# Shaping a minibinder against the ribonuclease P protein

How does a small helical protein grip a surface where lysines and arginines surround a patch of aromatic and aliphatic side chains? Burying nonpolar surface is generally favorable, but charged groups give up their water only at a cost. That is the problem posed by this site on the ribonuclease P protein component from Desulfovibrionales.

Target sequence: MSRLAWNKERRLLRSPEFKACYEQGKKHFTRSFILFILKRSSPGPGIRLGLTVSKKMGHAVARNRIKRVVREYFRLHQFDFDLPLDVVVVPKRNLEAKQLTLALATEEFTPLLSRLRAEAAAS

Starting minibinder, 89 residues: MEGLDEKDKAVFGAIENAVEIGLAVAESEEEEEELKRRIRENPKAALVELAELYEGEFEMYGRDNGLEISPEDAARVLDNNPELIKLLQ

Folding the sequences together gives this model.
């Protein structure tokens, strides 16, 4: 049993949770992604992740690859960024699914999440 | 939204979410304004396209309401309830 397992509590699963991120969250851009990030008042299990991958990103295999790589990044880093945030990740049109790797996701997400962690520590 | 059954309410809610997502993920002010223009000038075509692009919203909204809905329901609901288009503009 992996100590880095990603349980159901760390997933955004319900439409109101996604809607809150789009309506009330702060919009962040990386090269290949848009992230909508909403600070929760409840402590919860750290970051909860939702994904919105439109059909414009390709066939189901391509979309599932994007979802898998993004989920893997957040699973591996769940304790590095133990923050009470709801995060919806949306790939930009320029992202090609077959070129997405864990390394690319790390290059794009880690600087953003490190800044948010630093901001939370300073308040 | 009085007068809509549970299924049609869920379909409309999923369309609302698709519109909100389409506007929110615009990569420039020009892109956002162009989508708004399309919804204003040719709403049914724009809304059906958004529903198809964001079919996951239909799956999620249906699951949350215990109903089976899909993007194919969007055209029917809008055709039968043209007044709803104003709420999406």
């Amino acid at each position: 049993m992996s100590r880095l397992a990603w349980n159901k509590e760390r997933r955004l699963l319900r439409s109101p949770e996604f809607k809150a991120c789009y309506e009330q969250g702060k919009k962040h851009f990386t090269r290949s992604f848009i992230l909508f990030i909403l600070k929760r008042s409840s402590p919860g299990p750290g970051i909860r992740l939702g994904l919105t991958v439109s059909k414009k990103m390709g066939h189901a295999v391509a979309r599932n690859r994007i979802k898998r790589v993004v989920r893997e990044y957040f699973r591996l880093h769940q304790f590095d960024f133990d923050l009470p945030l709801d995060v919806v990740v949306v790939p930009k049109r320029n992202l090609e699914a077959k070129q997405l790797t864990l390394a690319l996701a790390t290059e794009e997400f880690t600087p953003l999440l490190s800044r948010l962690r630093a901001e939370a520590a300073a308040s | 939204m009085e007068g809509l059954d549970e299924k049609d309410k869920a379909v409309f809610g999923a369309i609302e979410n698709a519109v909100e997502i389409g506007l929110a993920v615009a990569e420039s002010e020009e892109e956002e304004e162009e989508l708004k223009r399309r919804i204003r000038e040719n709403p049914k075509a724009a809304l059906v396209e958004l529903a198809e692009l964001y079919e996951g919203e239909f799956e999620m909204y249906g699951r949350d309401n215990g109903l089976e809905i899909s993007p194919e329901d969007a055209a029917r609901v809008l055709d039968n309830n043209p007044e709803l288009i104003k709420l999406l503009q």

Every structure and binding effect described here is predicted by computation, and none has been measured in a laboratory. Each design is made from the template, meaning the best design so far, and is compared with it.

## Design 1: A26L

Binder A26 sits in the loop after helix 1 and only grazes target K27 and F29. I'd call A26L a heavy loser for predicted binding. The variant cannot be placed reliably on the target, perhaps because this turn has little room for a larger side chain. The starting design remains the template.

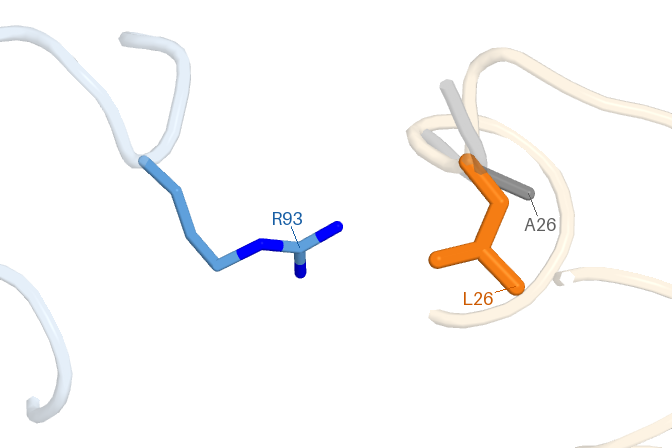
A26L laid onto the template's pose near target R93, with the old side chain gray, the new one orange and target residues blue. Throughout, dashed lines are the polar contacts of just the one model drawn; the text goes by what most predictions agree on, which may be fewer bonds.

## Design 2: I21Y, Y54H, M60R and Y61M

Binder I21, in helix 1, rests against target Y22 and T52, and loop residue Y54 against target T52 and S54. In helix 4, M60 meets target S15 and F18, while Y61 meets target S15.

These mutations leave a far weaker predicted binder, with no trustworthy bound structure. Putting arginine's charge beside target F18 may be costly, though any of the four could be responsible.

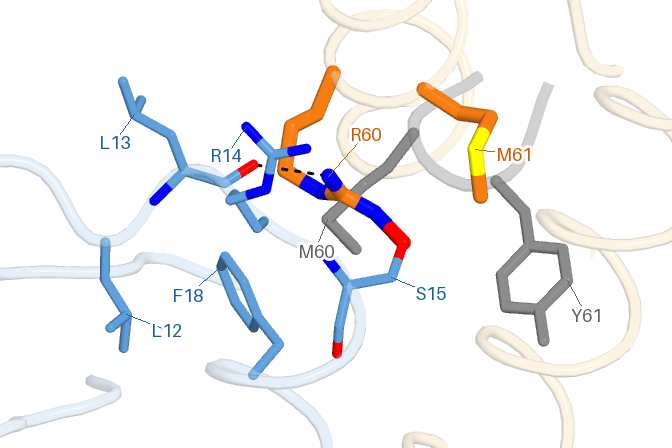
M60R and Y61M with target L12, L13, R14, S15 and F18.

## Design 3: V25F, E31W, L53W and M60Y

Four binder positions become aromatic. V25, in helix 1, touches target I34 and V90, and E31, in helix 2, forms a salt bridge with target R93. L53, in helix 3, shares a backbone hydrogen bond with target K55 and leans on target K56. M60 covers target S15 and F18.

What follows for predicted binding is severe impairment. No dependable complex emerges, plausibly because the rings crowd the interface while a charge pair is removed.

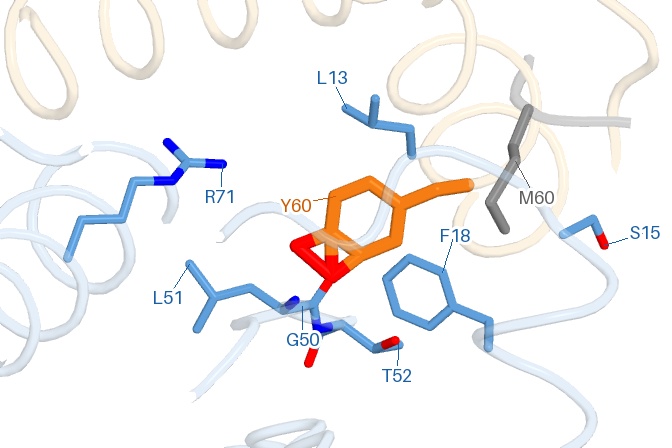
M60Y with target L13, S15, F18, T52 and R71.

## Design 4: E20R, E27W, E55D and D64Y

Binder E20, in helix 1, pairs with target K19 but lies near the like-charged target E23. Loop residue E27 pairs with target R93. In helix 4, E55 bridges to target K55 and R63, and D64 hydrogen-bonds to target S15.

With these mutations, the predicted hold loosens greatly, and the binder's position becomes uncertain. Removing three acids that face a basic surface is a likely cause.

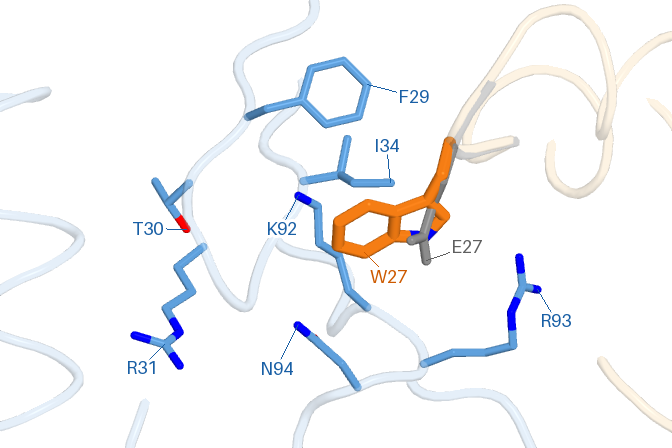
E27W laid onto the template's pose, near target F29, I34, K92 and R93.

## Design 5: A26K

Lysine replaces the binder's loop alanine, which brushes target K27 and F29. I'd call A26K a loser by a wide predicted margin. No reliable placement is found. Repulsion from target K27 could contribute, but uncharged leucine also fares badly, so size or loop geometry is the simpler inference.

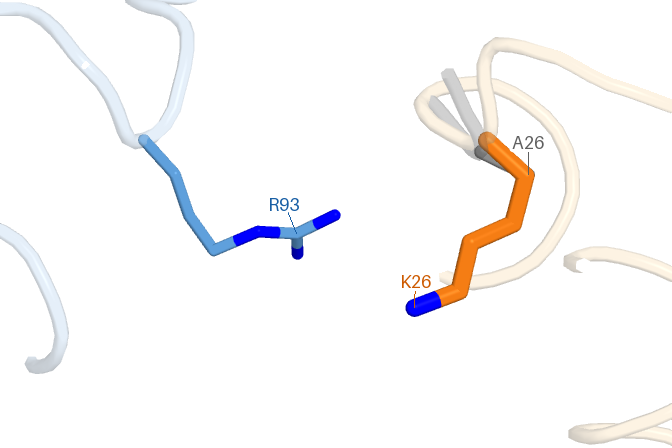
A26K laid onto the template's pose, near target R93.

## Design 6: A24F, A26Q, E27W and Y54D

Binder A24, in helix 1, sits against target F36 and makes a backbone hydrogen bond to target K27. A26 skims target K27 and F29, E27 meets target K92 and R93, and Y54 covers target T52 and S54.

The set leaves a much weaker binder in the prediction, without a credible bound arrangement. Three enlarged side chains near the end of helix 1 may prevent a close approach.

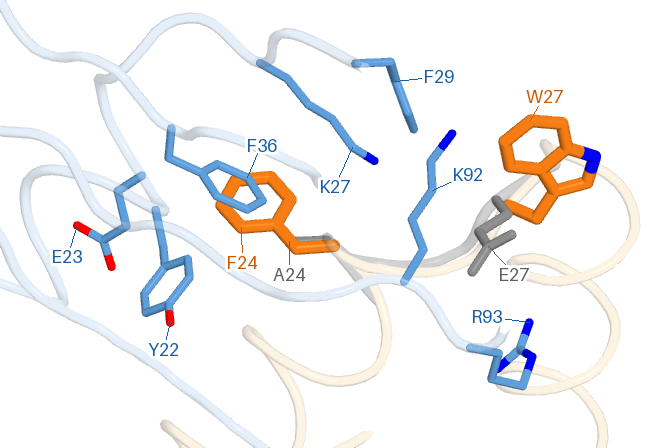
E27W and A24F laid onto the template's pose, near target Y22, K27, F36, K92 and R93.

## Design 7: Y61S

The binder is changed by Y61S, which removes a helix 4 ring lying against target S15. What follows for predicted binding is a large enhancement.

S61 hardly reaches target S15, but binder E57 now hydrogen-bonds to that serine, and binder A24 gains contact with target Y22. Binder I21 loses target T52, and V25 loses target I34. The benefit may come from this resettling more than from the new side chain itself. This design becomes the template.

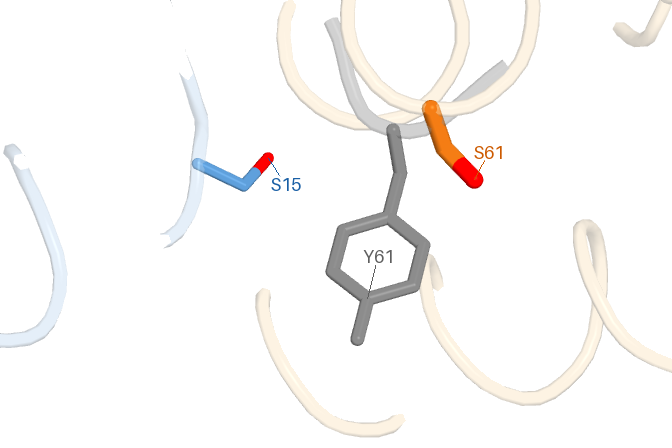
Y61S with target S15.

## Design 8: A10V, V25G, L47V and Y54F

Binder A10 in helix 1 and L47 in helix 3 have no lasting target contact. V25 now nestles against target F36 and V90, and Y54 against target T52 and S54.

With these mutations, the modelled hold loosens sharply, and no bound position can be trusted. Glycine removes a nonpolar contact and tends to destabilize helices, making V25G a suspect, although it is not tested alone.

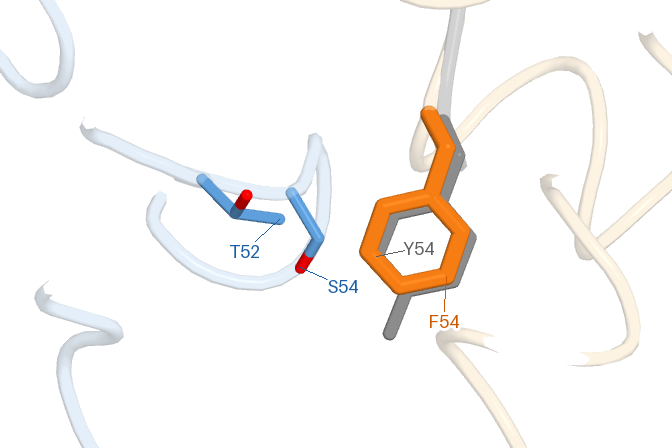
Y54F laid onto the template's pose, near target T52 and S54.

## Design 9: L53E

Binder L53 lies along target K55 and K56, its backbone hydrogen-bonded to that of K55. I'd call L53E a major loser for computed binding.

E53 keeps the backbone bond and adds a hydrogen bond to target S54 and a salt bridge to target K56. However, the binder shifts, separating its E57 from target S15 and its M60 from target R14. In this template, the distant losses seem to outweigh attractive local chemistry.

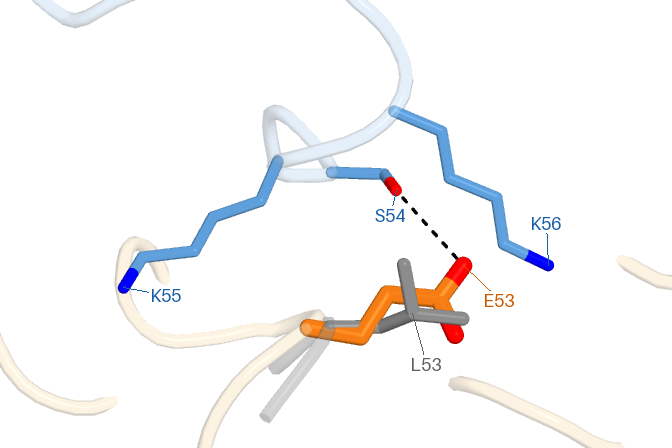
L53E with target S54, K55 and K56.

## Design 10: V25M, E31D, E55I and R63P

Binder V25 touches target F36 and V90, E31 pairs with target R93, and E55 pairs with target K55 and R63. The binder's own R63, in helix 4, hydrogen-bonds to the backbone of target L13.

These mutations leave a binder expected to be far weaker, with no well-defined complex. Isoleucine cannot form salt bridges and proline may disrupt helix 4, but their effects cannot be separated from the rest.

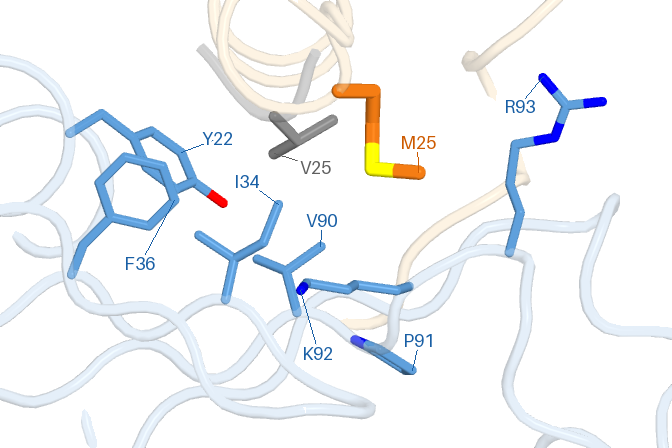
V25M with target Y22, I34, F36, V90 and K92.

## Design 11: D64R

The binder is changed by D64R, reversing a helix 4 charge that pairs with target R14 in this template. The predicted result is severe impairment. The binder finds no convincing seat, probably because one arginine now faces another where there was a salt bridge.

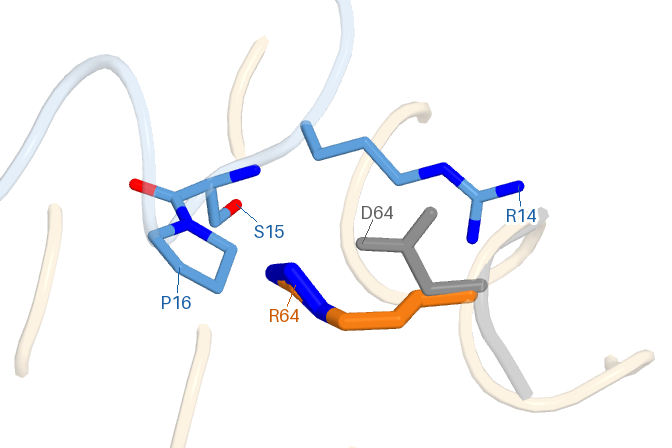
D64R laid onto the template's pose, near target R14, S15 and P16.

## Design 12: I15L, E20L, L53E and L67R

Binder I15 in helix 1 and loop residue L67 make no persistent target contact. E20 pairs with target K19 beside the acidic target E23, and L53 lies along target K55 and K56. With these mutations, the predicted hold becomes far looser.

L20 lies against target K19, Y22 and E23, and E53 bonds to target S54, K55 and K56. Again the binder shifts. Its E57 trades target S15 for V53, and its M60 trades target R14 for L12 and G50. As in design 9, displacement of helix 4 may be the cost.

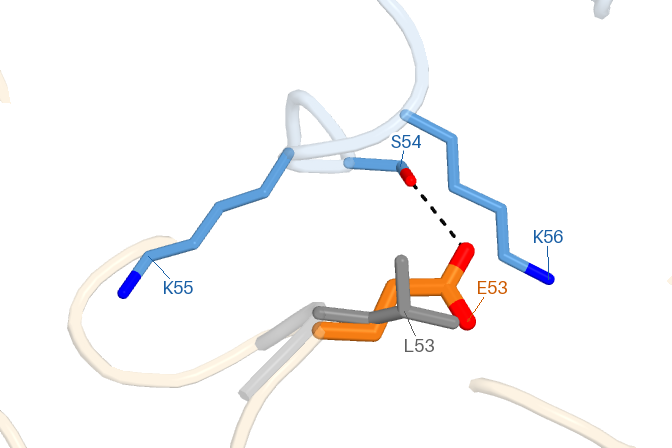
L53E with target S54, K55 and K56.

## Design 13: E31W

Binder E31 reaches from helix 2 to form a salt bridge with target R93. I'd call E31W a heavy loser in the prediction. The complex is too uncertain to read contacts from. Tryptophan can stack against arginine, but here it apparently cannot stand in for the charge pair.

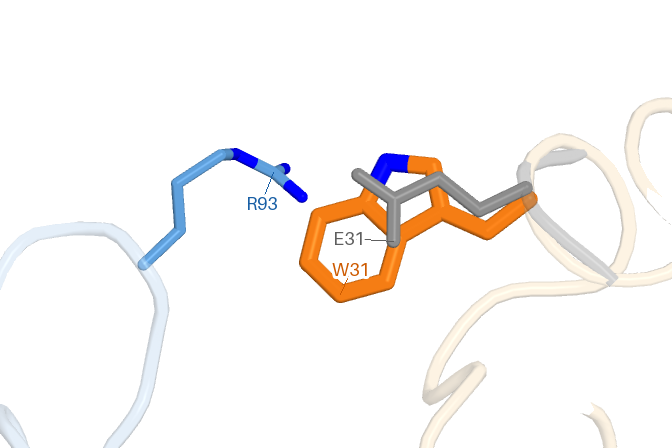
E31W laid onto the template's pose, near target R93.

## Design 14: E6P, E20L, L53E and S61Y

Binder E6, early in helix 1, has no regular target contact. E20 sits by target K19 and E23, L53 lies along target K55 and K56, and S61 grazes target S15. These mutations leave a stronger predicted binder.

L20 contacts target K19, Y22 and E23, giving up a salt bridge but removing a repulsion. E53 hydrogen-bonds to target S54, pairs with target K56 and keeps the backbone bond to target K55. P6 stays off the target, the restored Y61 only brushes target S15, and binder N17 gains a hydrogen bond to that serine.

E20L and L53E also appear in design 12, but here the binder does not shift, so their value probably depends on the surrounding sequence. Proline might steady the start of helix 1, yet no single mutation can take the credit. All four carry into the new template.

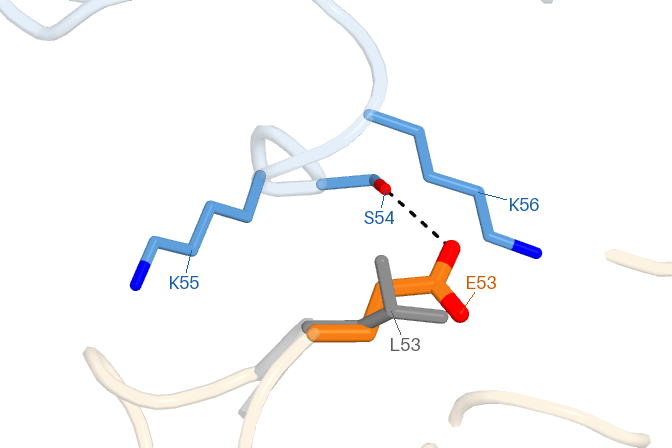
L53E with target S54, K55 and K56.

## Design 15: A24D, V25Y, E27D and Y54L

Binder A24 and V25 together cover target Y22, F36 and V90. E27 rests on target K92 and binds both the side chain and backbone of target R93. Y54 meets target T52 and S54.

What follows these changes is a steep fall in predicted binding, with no reliable bound structure. Forcing a charge and a large ring into the nonpolar patch is a plausible cause.

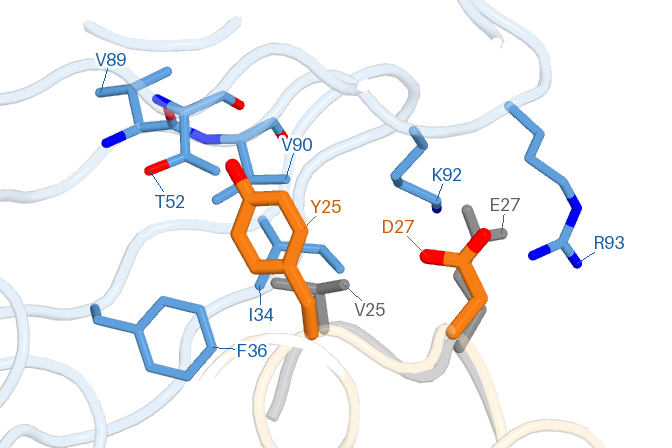
V25Y and E27D laid onto the template's pose, near target I34, F36, V90, K92 and R93.

## Design 16: Y54F

Binder Y54, between helices 3 and 4, lays its ring against target T52 and S54. With Y54F, the predicted hold is essentially unchanged. F54 keeps both contacts, suggesting that the ring does the work and the hydroxyl is dispensable. The template retains tyrosine.

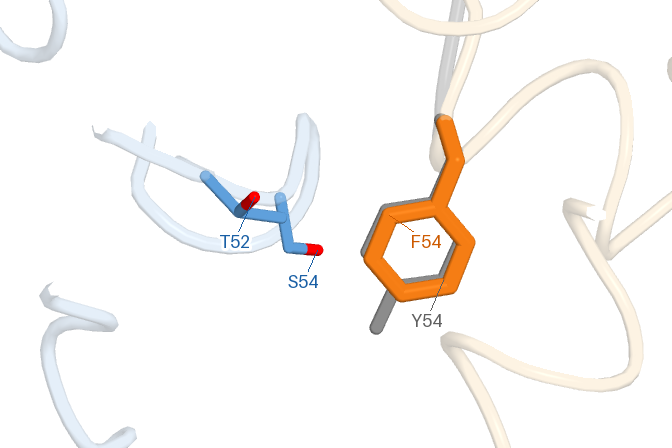
Y54F with target T52 and S54.

## Design 17: E53D

Binder E53 bonds to target S54, K55 and K56, and aspartate shortens it by one carbon. I'd call E53D about neutral for predicted binding.

D53 keeps the backbone bond to target K55 and the salt bridge to target K56. The hydrogen bond to target S54 disappears, as does binder E55's bridge to target R63, so neither seems essential here. The template retains glutamate.

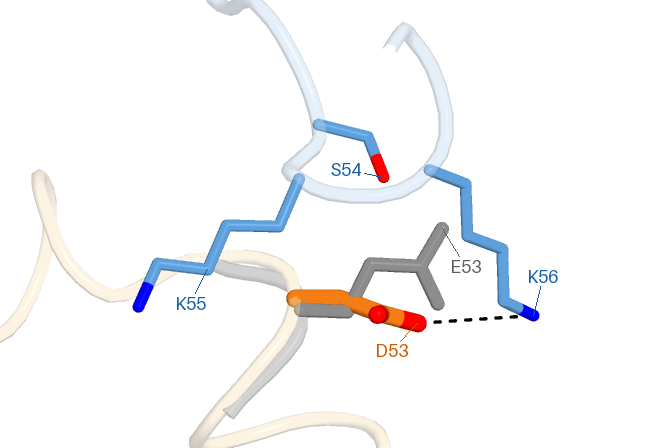
E53D with target S54, K55 and K56.

## Design 18: E27R, E49A, E53D and Y54E

Binder E27 pairs with target R93, E49 and E53 in helix 3 both pair with target K56, and Y54 covers target T52 and S54. These mutations leave a far weaker binder in the model.

R27 faces the like charge of target R93, and A49 loses its contact. D53 still pairs with target K56, while E54 exchanges the ring's contacts for a hydrogen bond to target S54. Helix 1 contacts also change, with binder E16 gaining target K19 and A24 losing target Y22. Charge reversal, a lost salt bridge and the missing ring probably share the blame.

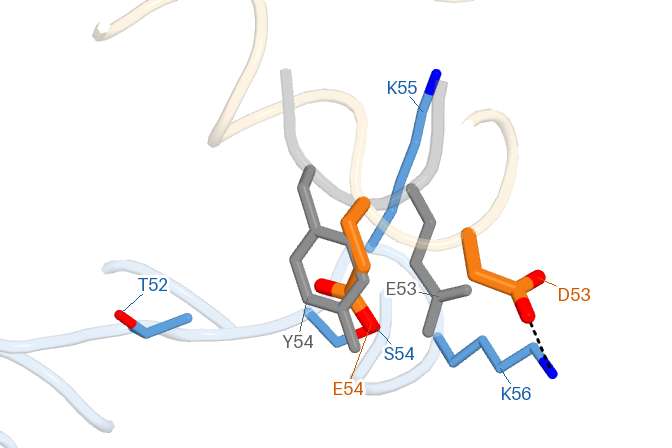
E53D and Y54E with target T52, S54, K55 and K56.

## Design 19: V25F

The binder is changed by V25F, enlarging the valine that fits against target F36 and V90. What follows for predicted binding is a large impairment.

F25 touches target I34, V90 and K92 but leaves F36. New salt bridges join binder E16 to target K19 and binder E53 to target R93. Meanwhile, binder N17, L20 and A24 lose target S15, K19 and Y22, respectively. The ring seems too large to let helix 1 sit as before.

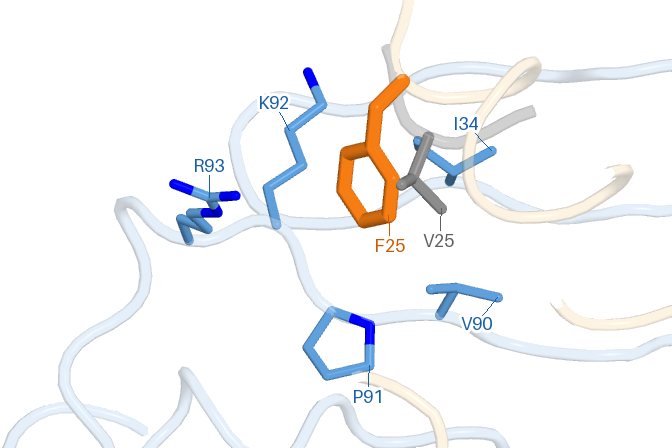
V25F, with the template laid onto the new pose, near target I34, V90, P91, K92 and R93.

## The resulting design: E6P, E20L and L53E

Design 14 is the best overall, with a confidently modelled interface and far better predicted binding than the start. It differs from the start by E6P, E20L and L53E, since position 61 has returned to tyrosine.

Final sequence: MEGLDPKDKAVFGAIENAVLIGLAVAESEEEEEELKRRIRENPKAALVELAEEYEGEFEMYGRDNGLEISPEDAARVLDNNPELIKLLQ

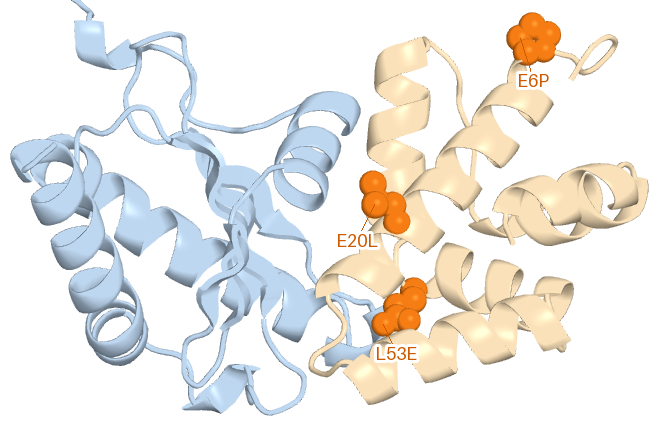
The whole final complex, with the target pale blue, the binder pale orange and the side chains that differ from the start as orange spheres.

## What this target wants from a binder

The predictions favor compact nonpolar side chains on binder helix 1, where L20, I21, A24 and V25 cover the patch around target Y22, F36 and V90. Phenylalanine at binder position 25 is strongly disfavored, as is leucine or lysine in place of A26. Binder position 54 accepts either tyrosine or phenylalanine against target T52 and S54, and binder M60 supplies another nonpolar contact at target L13 and F18.

Around these contacts, the predictions favor acids facing the target's basic residues. Binder E27 and E31 meet target R93, E49 and E53 meet target K56, E55 meets target K55 and R63, and D64 meets target R14. Single mutations support E31 and D64 most directly. Either acid serves at position 53 in the final template, though the preferences at binder positions 53 and 61 appear to depend on the rest of the sequence.

The changes to avoid, by these predictions, are positive charges opposite the target's arginines, extra bulk near the end of helix 1, and local gains that pull helix 4 away from target R14 and S15.